Client: The target is phosphoribosylformylglycinamidine synthase from Gammaproteobacteria.

Target sequence: MMEILRGSPALSAFRINKLLARFQAANIPVSTIYAEYVHFADLNAPLGGEDRERLARLLKYGPSLSSHTPTGKLLLVTPRPGTISPWSSKATDIAHNCGLSQVVRLERGVAYYVEAGTLSADQWAVVADELHDRMMESVFDALEEGAKLFASASA

Starting minibinder: SRLELYERLLKRNIKNARKIIKKEGLNQEKFEEIFKALAKESVEGASAAFVTAEGFVMQLIAIAIKKGILDEEIEKGFSKLYEKLFEIENQ

Co-folded model of the target and the binder:
């Protein structure tokens, strides 16, 4: 079973402005970008309410945009399925040290929410290329596709 | 070595965190307890995940949870630490 937990903003204002400048130079009409970490927890047993809250607190390591609902087109960038990053290994160890033995593995992606005018499919491909490393990362259009991160771990 | 580099960066993050907590007027004694615990744990092995803003703050949260002292003031302090360290990293 898997849980999805929203995290903190993943890009500084400085980095966002650099991305927007690149899109403007490429004549791609992106108006805003918001990015936040999103966490995927592979669980071997359900989390009780206290344990779920503990995990959620552990994974909110920055300012919370509390009732904020991100707007724009979602581009979910994750590590390539079939790999285990140093972040994943360390974060899972930390969760275990906090008594969260139900967590088999934690993985982290970046949820980009892009507000733009009407973009062509080719323009969206350029946006996606700027937001991920084709060699090391995958792009999805729904948070639920994070389940693919754990499909090969069960082998 | 990489381990020596990560230990220096972690110690730098702790030093900066102390300054930020003092400047914000937050409960220095509670945060110092957490910082000392992190410093002790990091002697066994620093990694790239420890020295990033998110990895650093995640470890502080974990220590606060284990000590039973995580509250709204501590969470606000961690948010400020993350914000300041994250901006420095991403310039």
């Amino acid at each position: 079973m898997m849980e999805i937990l929203r995290g903190s903003p993943a890009l500084s204002a400085f980095r966002i402005n650099k991305l927007l400048a690149r899109f403007q130079a490429a004549n791609i009409p992106v108006s805003t970008i918001y990015a936040e970490y999103v966490h995927f927890a592979d669980l071997n047993a359900p989390l009780g309410g206290e344990d779920r809250e503990r995990l959620a607190r552990l994974l909110k390591y920055g300012p919370s945009l509390s009732s904020h609902t991100p707007t724009g087109k979602l581009l979910l960038v994750t590590p390539r399925p079939g790999t285990i990053s140093p972040w994943s290994s360390k974060a899972t160890d930390i969760a275990h040290n906090c008594g969260l033995s139900q967590v088999v593995r934690l993985e982290r992606g970046v949820a980009y929410y892009v507000e733009a005018g009407t973009l062509s499919a080719d323009q969206w491909a350029v946006v996606a290329d700027e937001l991920h490393d084709r060699m090391m990362e995958s792009v999805f259009d729904a948070l639920e596709e994070g389940a693919k991160l754990f499909a090969s771990a069960s082998a | 070595s990489r381990l020596e580099l990560y230990e220096r960066l972690l110690k730098r993050n702790i030093k900066n965190a102390r300054k930020i907590i003092k400047k914000e007027g937050l409960n220095q004694e509670k945060f110092e307890e957490i910082f000392k615990a992190l410093a002790k744990e990091s002697v066994e092995g620093a990694s790239a995940a420890f020295v990033t803003a998110e990895g650093f703050v995640m470890q502080l949260i974990a220590i606060a949870i284990k000590k039973g002292i995580l509250d709204e003031e501590i969470e606000k302090g961690f948010s400020k630490l993350y914000e300041k360290l994250f901006e420095i990293e991403n310039q």

Consultant: All structures and binding effects here are computed predictions, not experimental measurements.

Client: What does M58->V/Q59->Y do to the binder?

Consultant: In binder helix 3, M58 rests against target L58, A91 and I94, and Q59 also meets I94. The mutant scores far below the starting design, which remains the baseline. Valine touches target L58 and Y61, while tyrosine stays on I94. A shorter side chain at 58 or a bulky ring at 59 may fit poorly, but their effects cannot be separated.

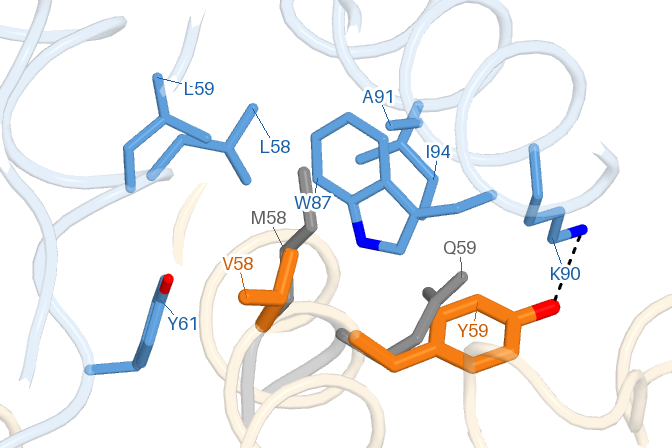
M58->V/Q59->Y near target L58, Y61, A91 and I94, with old side chains gray, new ones orange and target residues blue. In every panel, a dashed line is a polar contact in that particular model; some don't hold up in repeat predictions, and the text doesn't count them.

Client: What about A49->D/F50->S?

Consultant: Both binder loop residues lie against target K90. The pair is computed to be roughly neutral and is not kept. Aspartate maintains the contact, whereas serine only grazes the lysine. A negative charge near K90 might offset the lost ring, though no salt bridge appears.

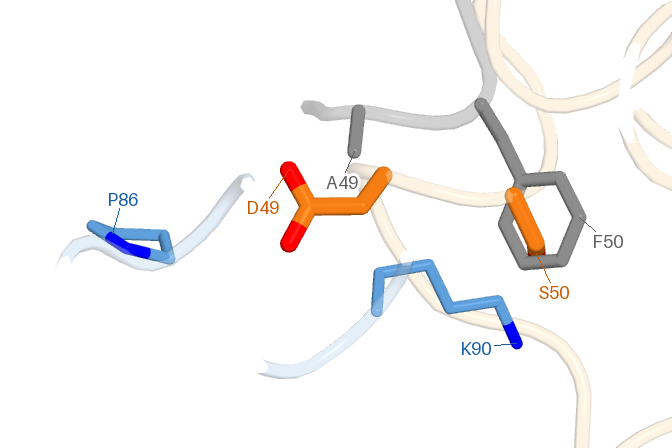
A49->D/F50->S beside target P86 and K90.

Client: And M58->F/Q59->D?

Consultant: This again replaces the methionine on target L58, A91 and I94 and the glutamine on I94. It underperforms badly in silico. No reliable bound arrangement emerges, so the new contacts are unknown. A rigid ring, or a charge beside this nonpolar patch, could be hard to accommodate.

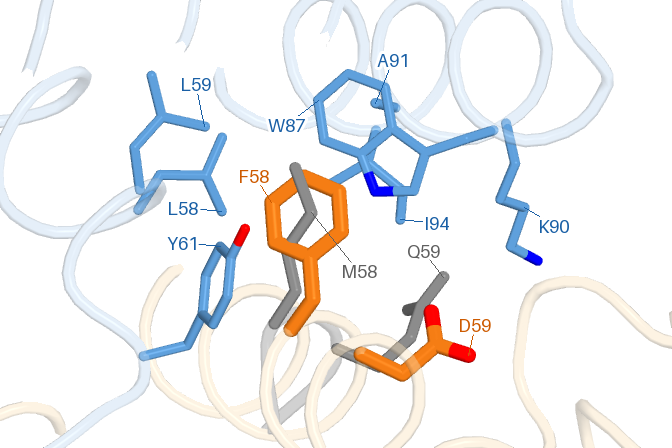
M58->F/Q59->D with target L58, A91 and I94.

Client: How does E54->P fare?

Consultant: Binder E54, in helix 3, touches target Y61 and forms a salt bridge with R108. The mutant is a far better predicted binder and becomes the baseline. Proline sits against target Y37 and Y61. In the nearby binder loop, S47 gains target P86, and A49 and F50 gain W87, although binder I61 loses Y61. A compact nonpolar ring probably suits the two tyrosines and helps seat the loop, outweighing the lost salt bridge.

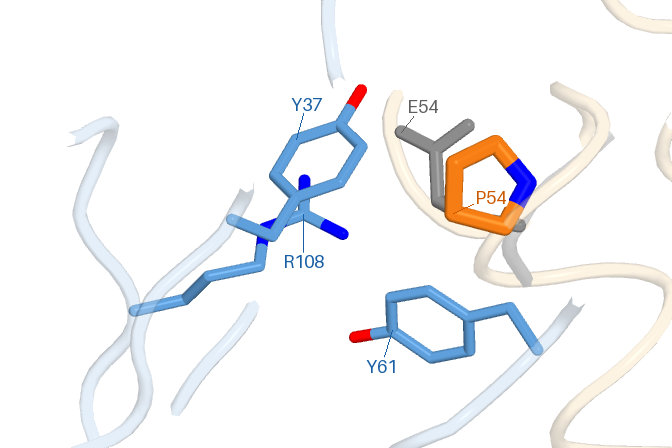
E54->P among target Y37, Y61 and R108.

Client: What happens with Y82->A/N90->D?

Consultant: In binder helix 4, Y82 contacts target S8, Y61 and G62 and hydrogen-bonds to the P9 backbone, while N90 hydrogen-bonds to target R15. This mutant outperforms the baseline in silico, so both changes carry forward. Alanine retains only G62. Aspartate forms a salt bridge with target R15, hydrogen-bonds to S12 and touches F14. Among other shifts, binder I61 regains target Y61 and binder K66 reaches C98. The charge pairing plausibly helps, though removing the bulky tyrosine may also let the helix settle.

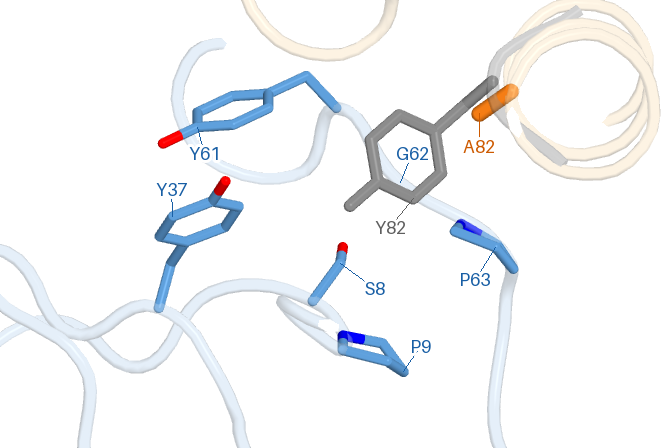
Y82->A near target S8, P9, Y61 and G62.

Client: What comes of P54->W?

Consultant: The binder's proline lies against target Y37 and Y61. Replacing it is computed to be strongly unfavorable, and the complex cannot be modelled with confidence. Tryptophan is probably too large for the site, and it also removes proline's restraint on the backbone.

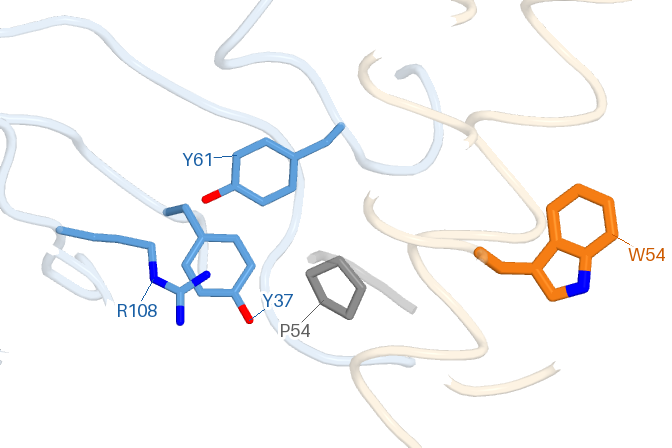
P54->W laid onto the earlier design's pose, near target Y37, Y61 and R108.

Client: How about I65->H/D90->V?

Consultant: Binder I65, in helix 3, touches target R54, L58 and C98, while D90 engages target S12, F14 and R15. The result scores far below the baseline. Histidine keeps R54 and hydrogen-bonds to the C98 backbone but loses L58, and valine merely touches S12. Binder K66 also leaves target N97 and C98. The new hydrogen bond seemingly cannot repay the combined loss of nonpolar packing and the salt bridge.

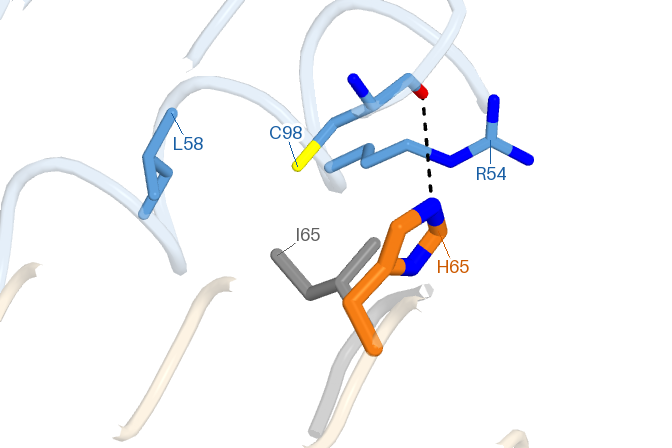
I65->H beside target R54, L58 and C98.

Client: What is the effect of S47->D/F50->I?

Consultant: In the binder loop, S47 meets target P86, and F50 now spreads across W87, K90, A91 and I94. The mutant is a poorer predicted binder. Aspartate only brushes K90, and isoleucine keeps K90 alone. The phenyl ring may matter more now than when serine replaced it, since it then touched only K90, but the change at 47 could also be responsible.

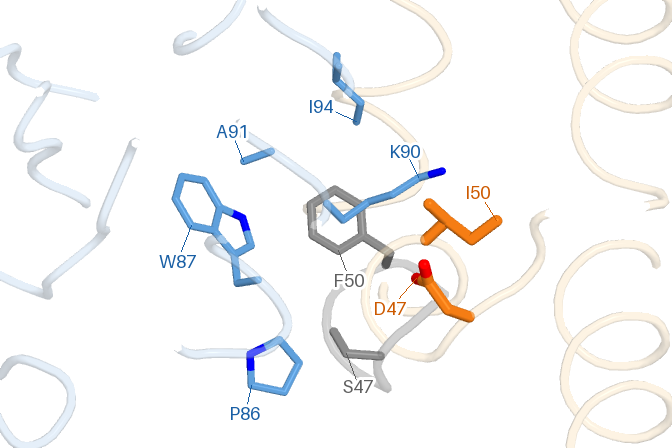
S47->D/F50->I with target P86, W87, K90, A91 and I94.

Client: And P54->A/M58->F?

Consultant: Binder P54 contacts target Y37 and Y61, and M58 now nestles among target L58, Y61, W87 and A91. This pair underperforms by a wide margin in silico. Alanine makes no lasting contact, and phenylalanine touches target L58 and I94, so neither reaches the tyrosines. Losing that aromatic surface is a likely cost, though neither change is tested alone.

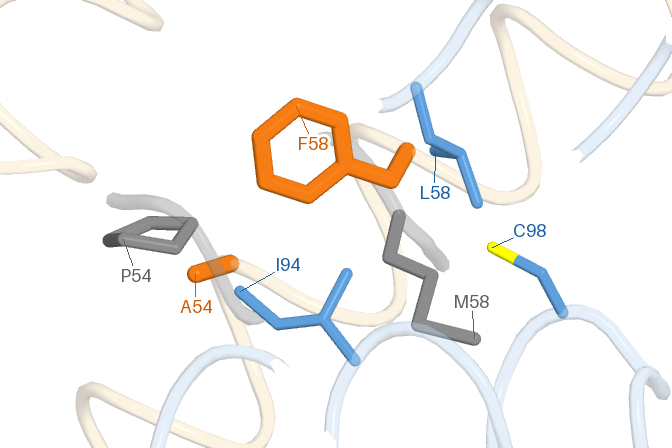
P54->A/M58->F near target L58, I94 and C98, with the old binder laid onto the new pose.

Client: What does A82->L/F86->M give?

Consultant: These binder helix 4 residues face a target loop, A82 at G62 and F86 at P63. The mutant is a much poorer predicted binder. Leucine adds target Y61, methionine moves to L11, and binder E83 and K66 lose target P63 and C98, respectively. Extra bulk at 82 may displace the helix, which would agree with the earlier gain when tyrosine gave way to alanine, but both comparisons include a second change.

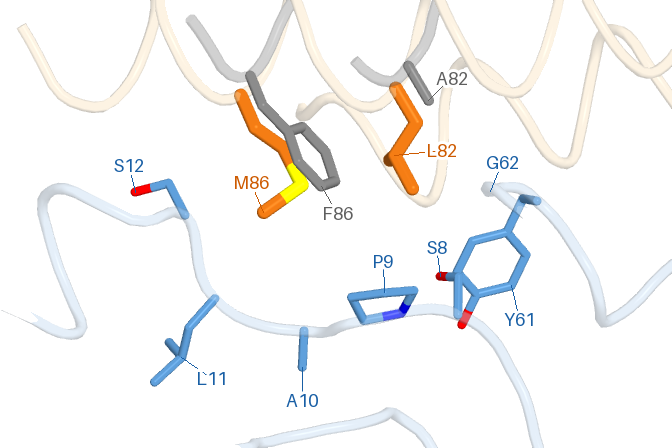
A82->L/F86->M near target L11, Y61 and G62.

Client: Where does I61->T/E83->M land?

Consultant: Binder I61 lies against target L58 and Y61, and binder E83 against P63. The combination scores below the baseline. Methionine preserves the P63 contact, but threonine holds only L58, and binder L70 and A82 lose target R57 and G62, respectively. The smaller, more polar threonine probably covers this hydrophobic surface less well, although the methionine may contribute.

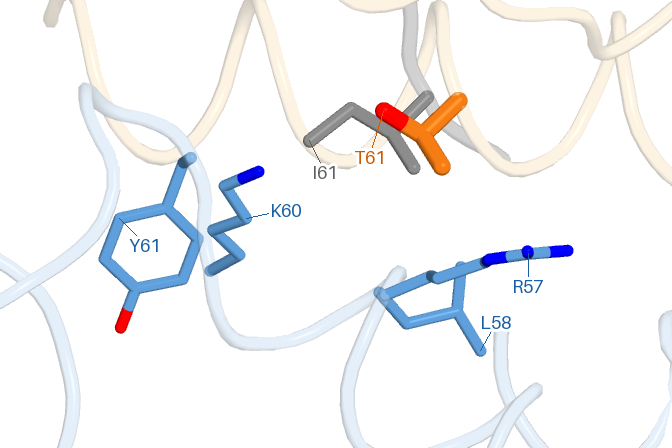
I61->T beside target R57, L58 and Y61.

Client: What about M58->I alone?

Consultant: The binder's methionine touches target L58, Y61, W87 and A91. The mutant scores about level with the baseline, so methionine stays. Isoleucine keeps just L58 and Y61, suggesting that reaching W87 and A91 from here is dispensable. Valine has those same partners, so the earlier M58->V/Q59->Y result may reflect its smaller size or the accompanying tyrosine.

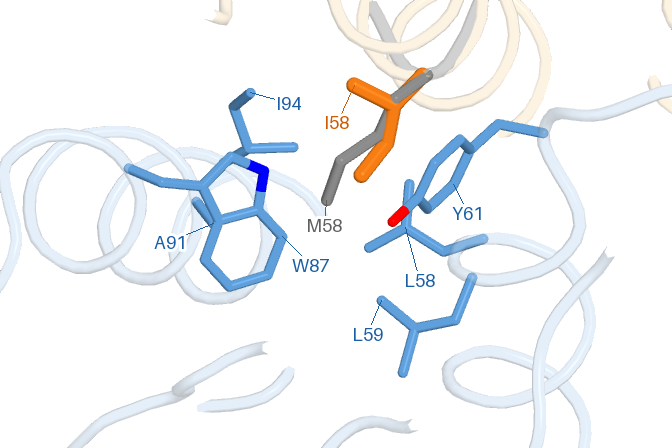
M58->I among target L58, Y61, W87 and A91.

Client: And in combination, as M58->I/A62->G?

Consultant: Alongside that same methionine, binder A62 lightly brushes target L58, I94 and C98. Predicted binding is again essentially unchanged, and neither change is adopted. Isoleucine contacts target L58 and Y61 as before, and glycine keeps alanine's glancing contacts. The alanine methyl group apparently adds little.

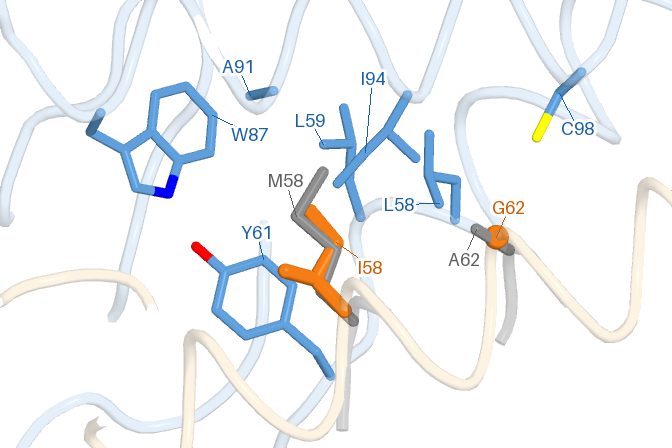
M58->I/A62->G with target L58, Y61, I94 and C98.

Client: How does A46->L/F86->Q compare?

Consultant: Binder A46, in the loop, has no consistent partner, while F86 rests on target P63. The pair is computed to be favorable and becomes the baseline. Leucine reaches target K90, and glutamine only skims S12 and R15. Leucine may gain by covering the nonpolar stem of the lysine, and glutamine may suit its polar neighbors, but neither can take the credit alone.

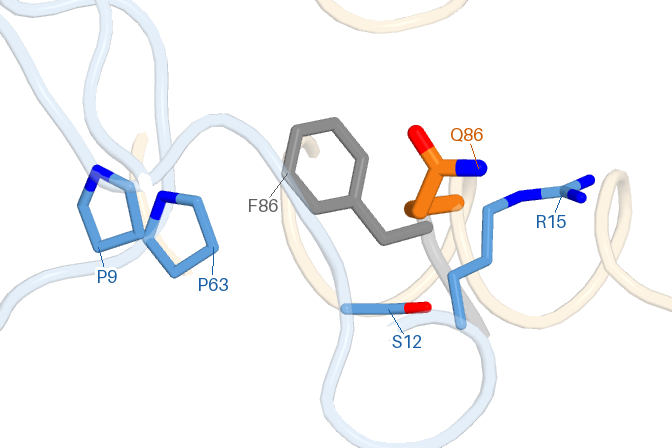
F86->Q near target S12, R15 and P63.

Client: What happens with Q59->F/E75->W?

Consultant: Binder Q59 has only a faint contact with target I94, and E75, in helix 4, forms a salt bridge with target R57. This mutant underperforms the baseline in silico. Phenylalanine lies against target K90 and I94, and tryptophan against R57 and K60. The added packing probably fails to compensate for the lost charge pair, or the ring at 59 is itself a liability.

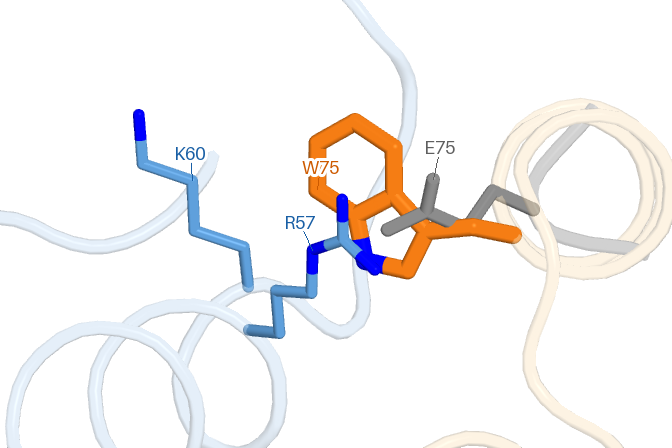
E75->W beside target R57 and K60.

Client: And S79->E?

Consultant: Binder S79, in helix 4, touches target P63 and hydrogen-bonds to both the backbone and side chain of S64. The mutant is a comparable predicted binder, so serine is retained. Glutamate contacts both residues without those hydrogen bonds, which suggests that they contribute little or that its packing substitutes for them.

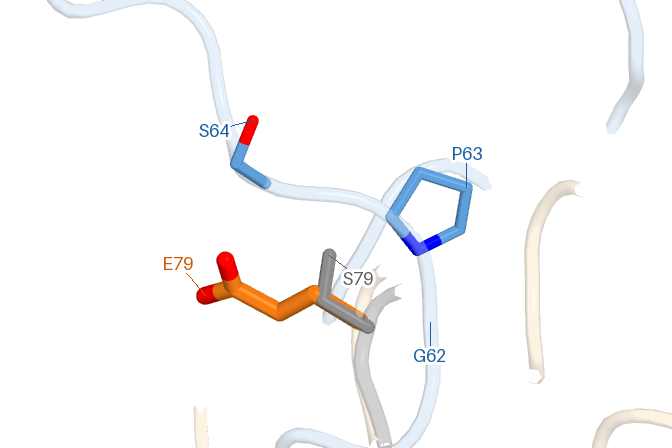
S79->E near target G62, P63 and S64.

Client: Which design comes out best overall?

Consultant: The one carrying A46->L/E54->P/Y82->A/F86->Q/N90->D. It scores far above the starting design, and its interface is modelled with confidence.

Final sequence: SRLELYERLLKRNIKNARKIIKKEGLNQEKFEEIFKALAKESVEGLSAAFVTAPGFVMQLIAIAIKKGILDEEIEKGFSKLAEKLQEIEDQ

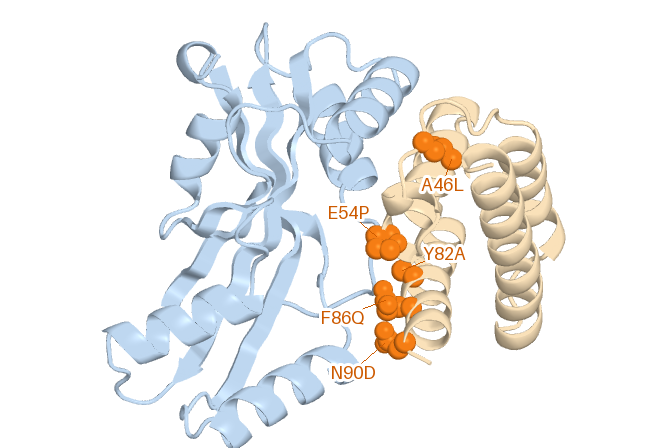
The whole final complex, with the target pale blue, the binder pale orange and side chains that differ from the start as orange spheres.

Client: So what does this target want from a binder?

Consultant: The predictions favor a nonpolar face on binder helix 3. The clearest evidence is for proline at 54, against target Y37 and Y61. Methionine or isoleucine serves at binder position 58, with isoleucines at 61 and 65 also covering target L58. In the binder loop, the favored combination is L46 on target K90, S47 on P86, and F50 across W87, K90, A91 and I94.

Along binder helix 4, they favor acidic side chains facing target arginines, E75 at R57 and D90 at R15, together with a small residue at 82 and glutamine at 86. Most of these preferences come from paired changes, so individual contributions remain uncertain. Binder positions 62 and 79 tolerate the replacements tried.

The predictions argue against tryptophan at binder position 54 and, more tentatively, against phenylalanine at 58, aromatic or acidic residues at 59, polar residues at 61 or 65, bulk at 82, and trading either of the helix 4 salt bridges for nonpolar contact.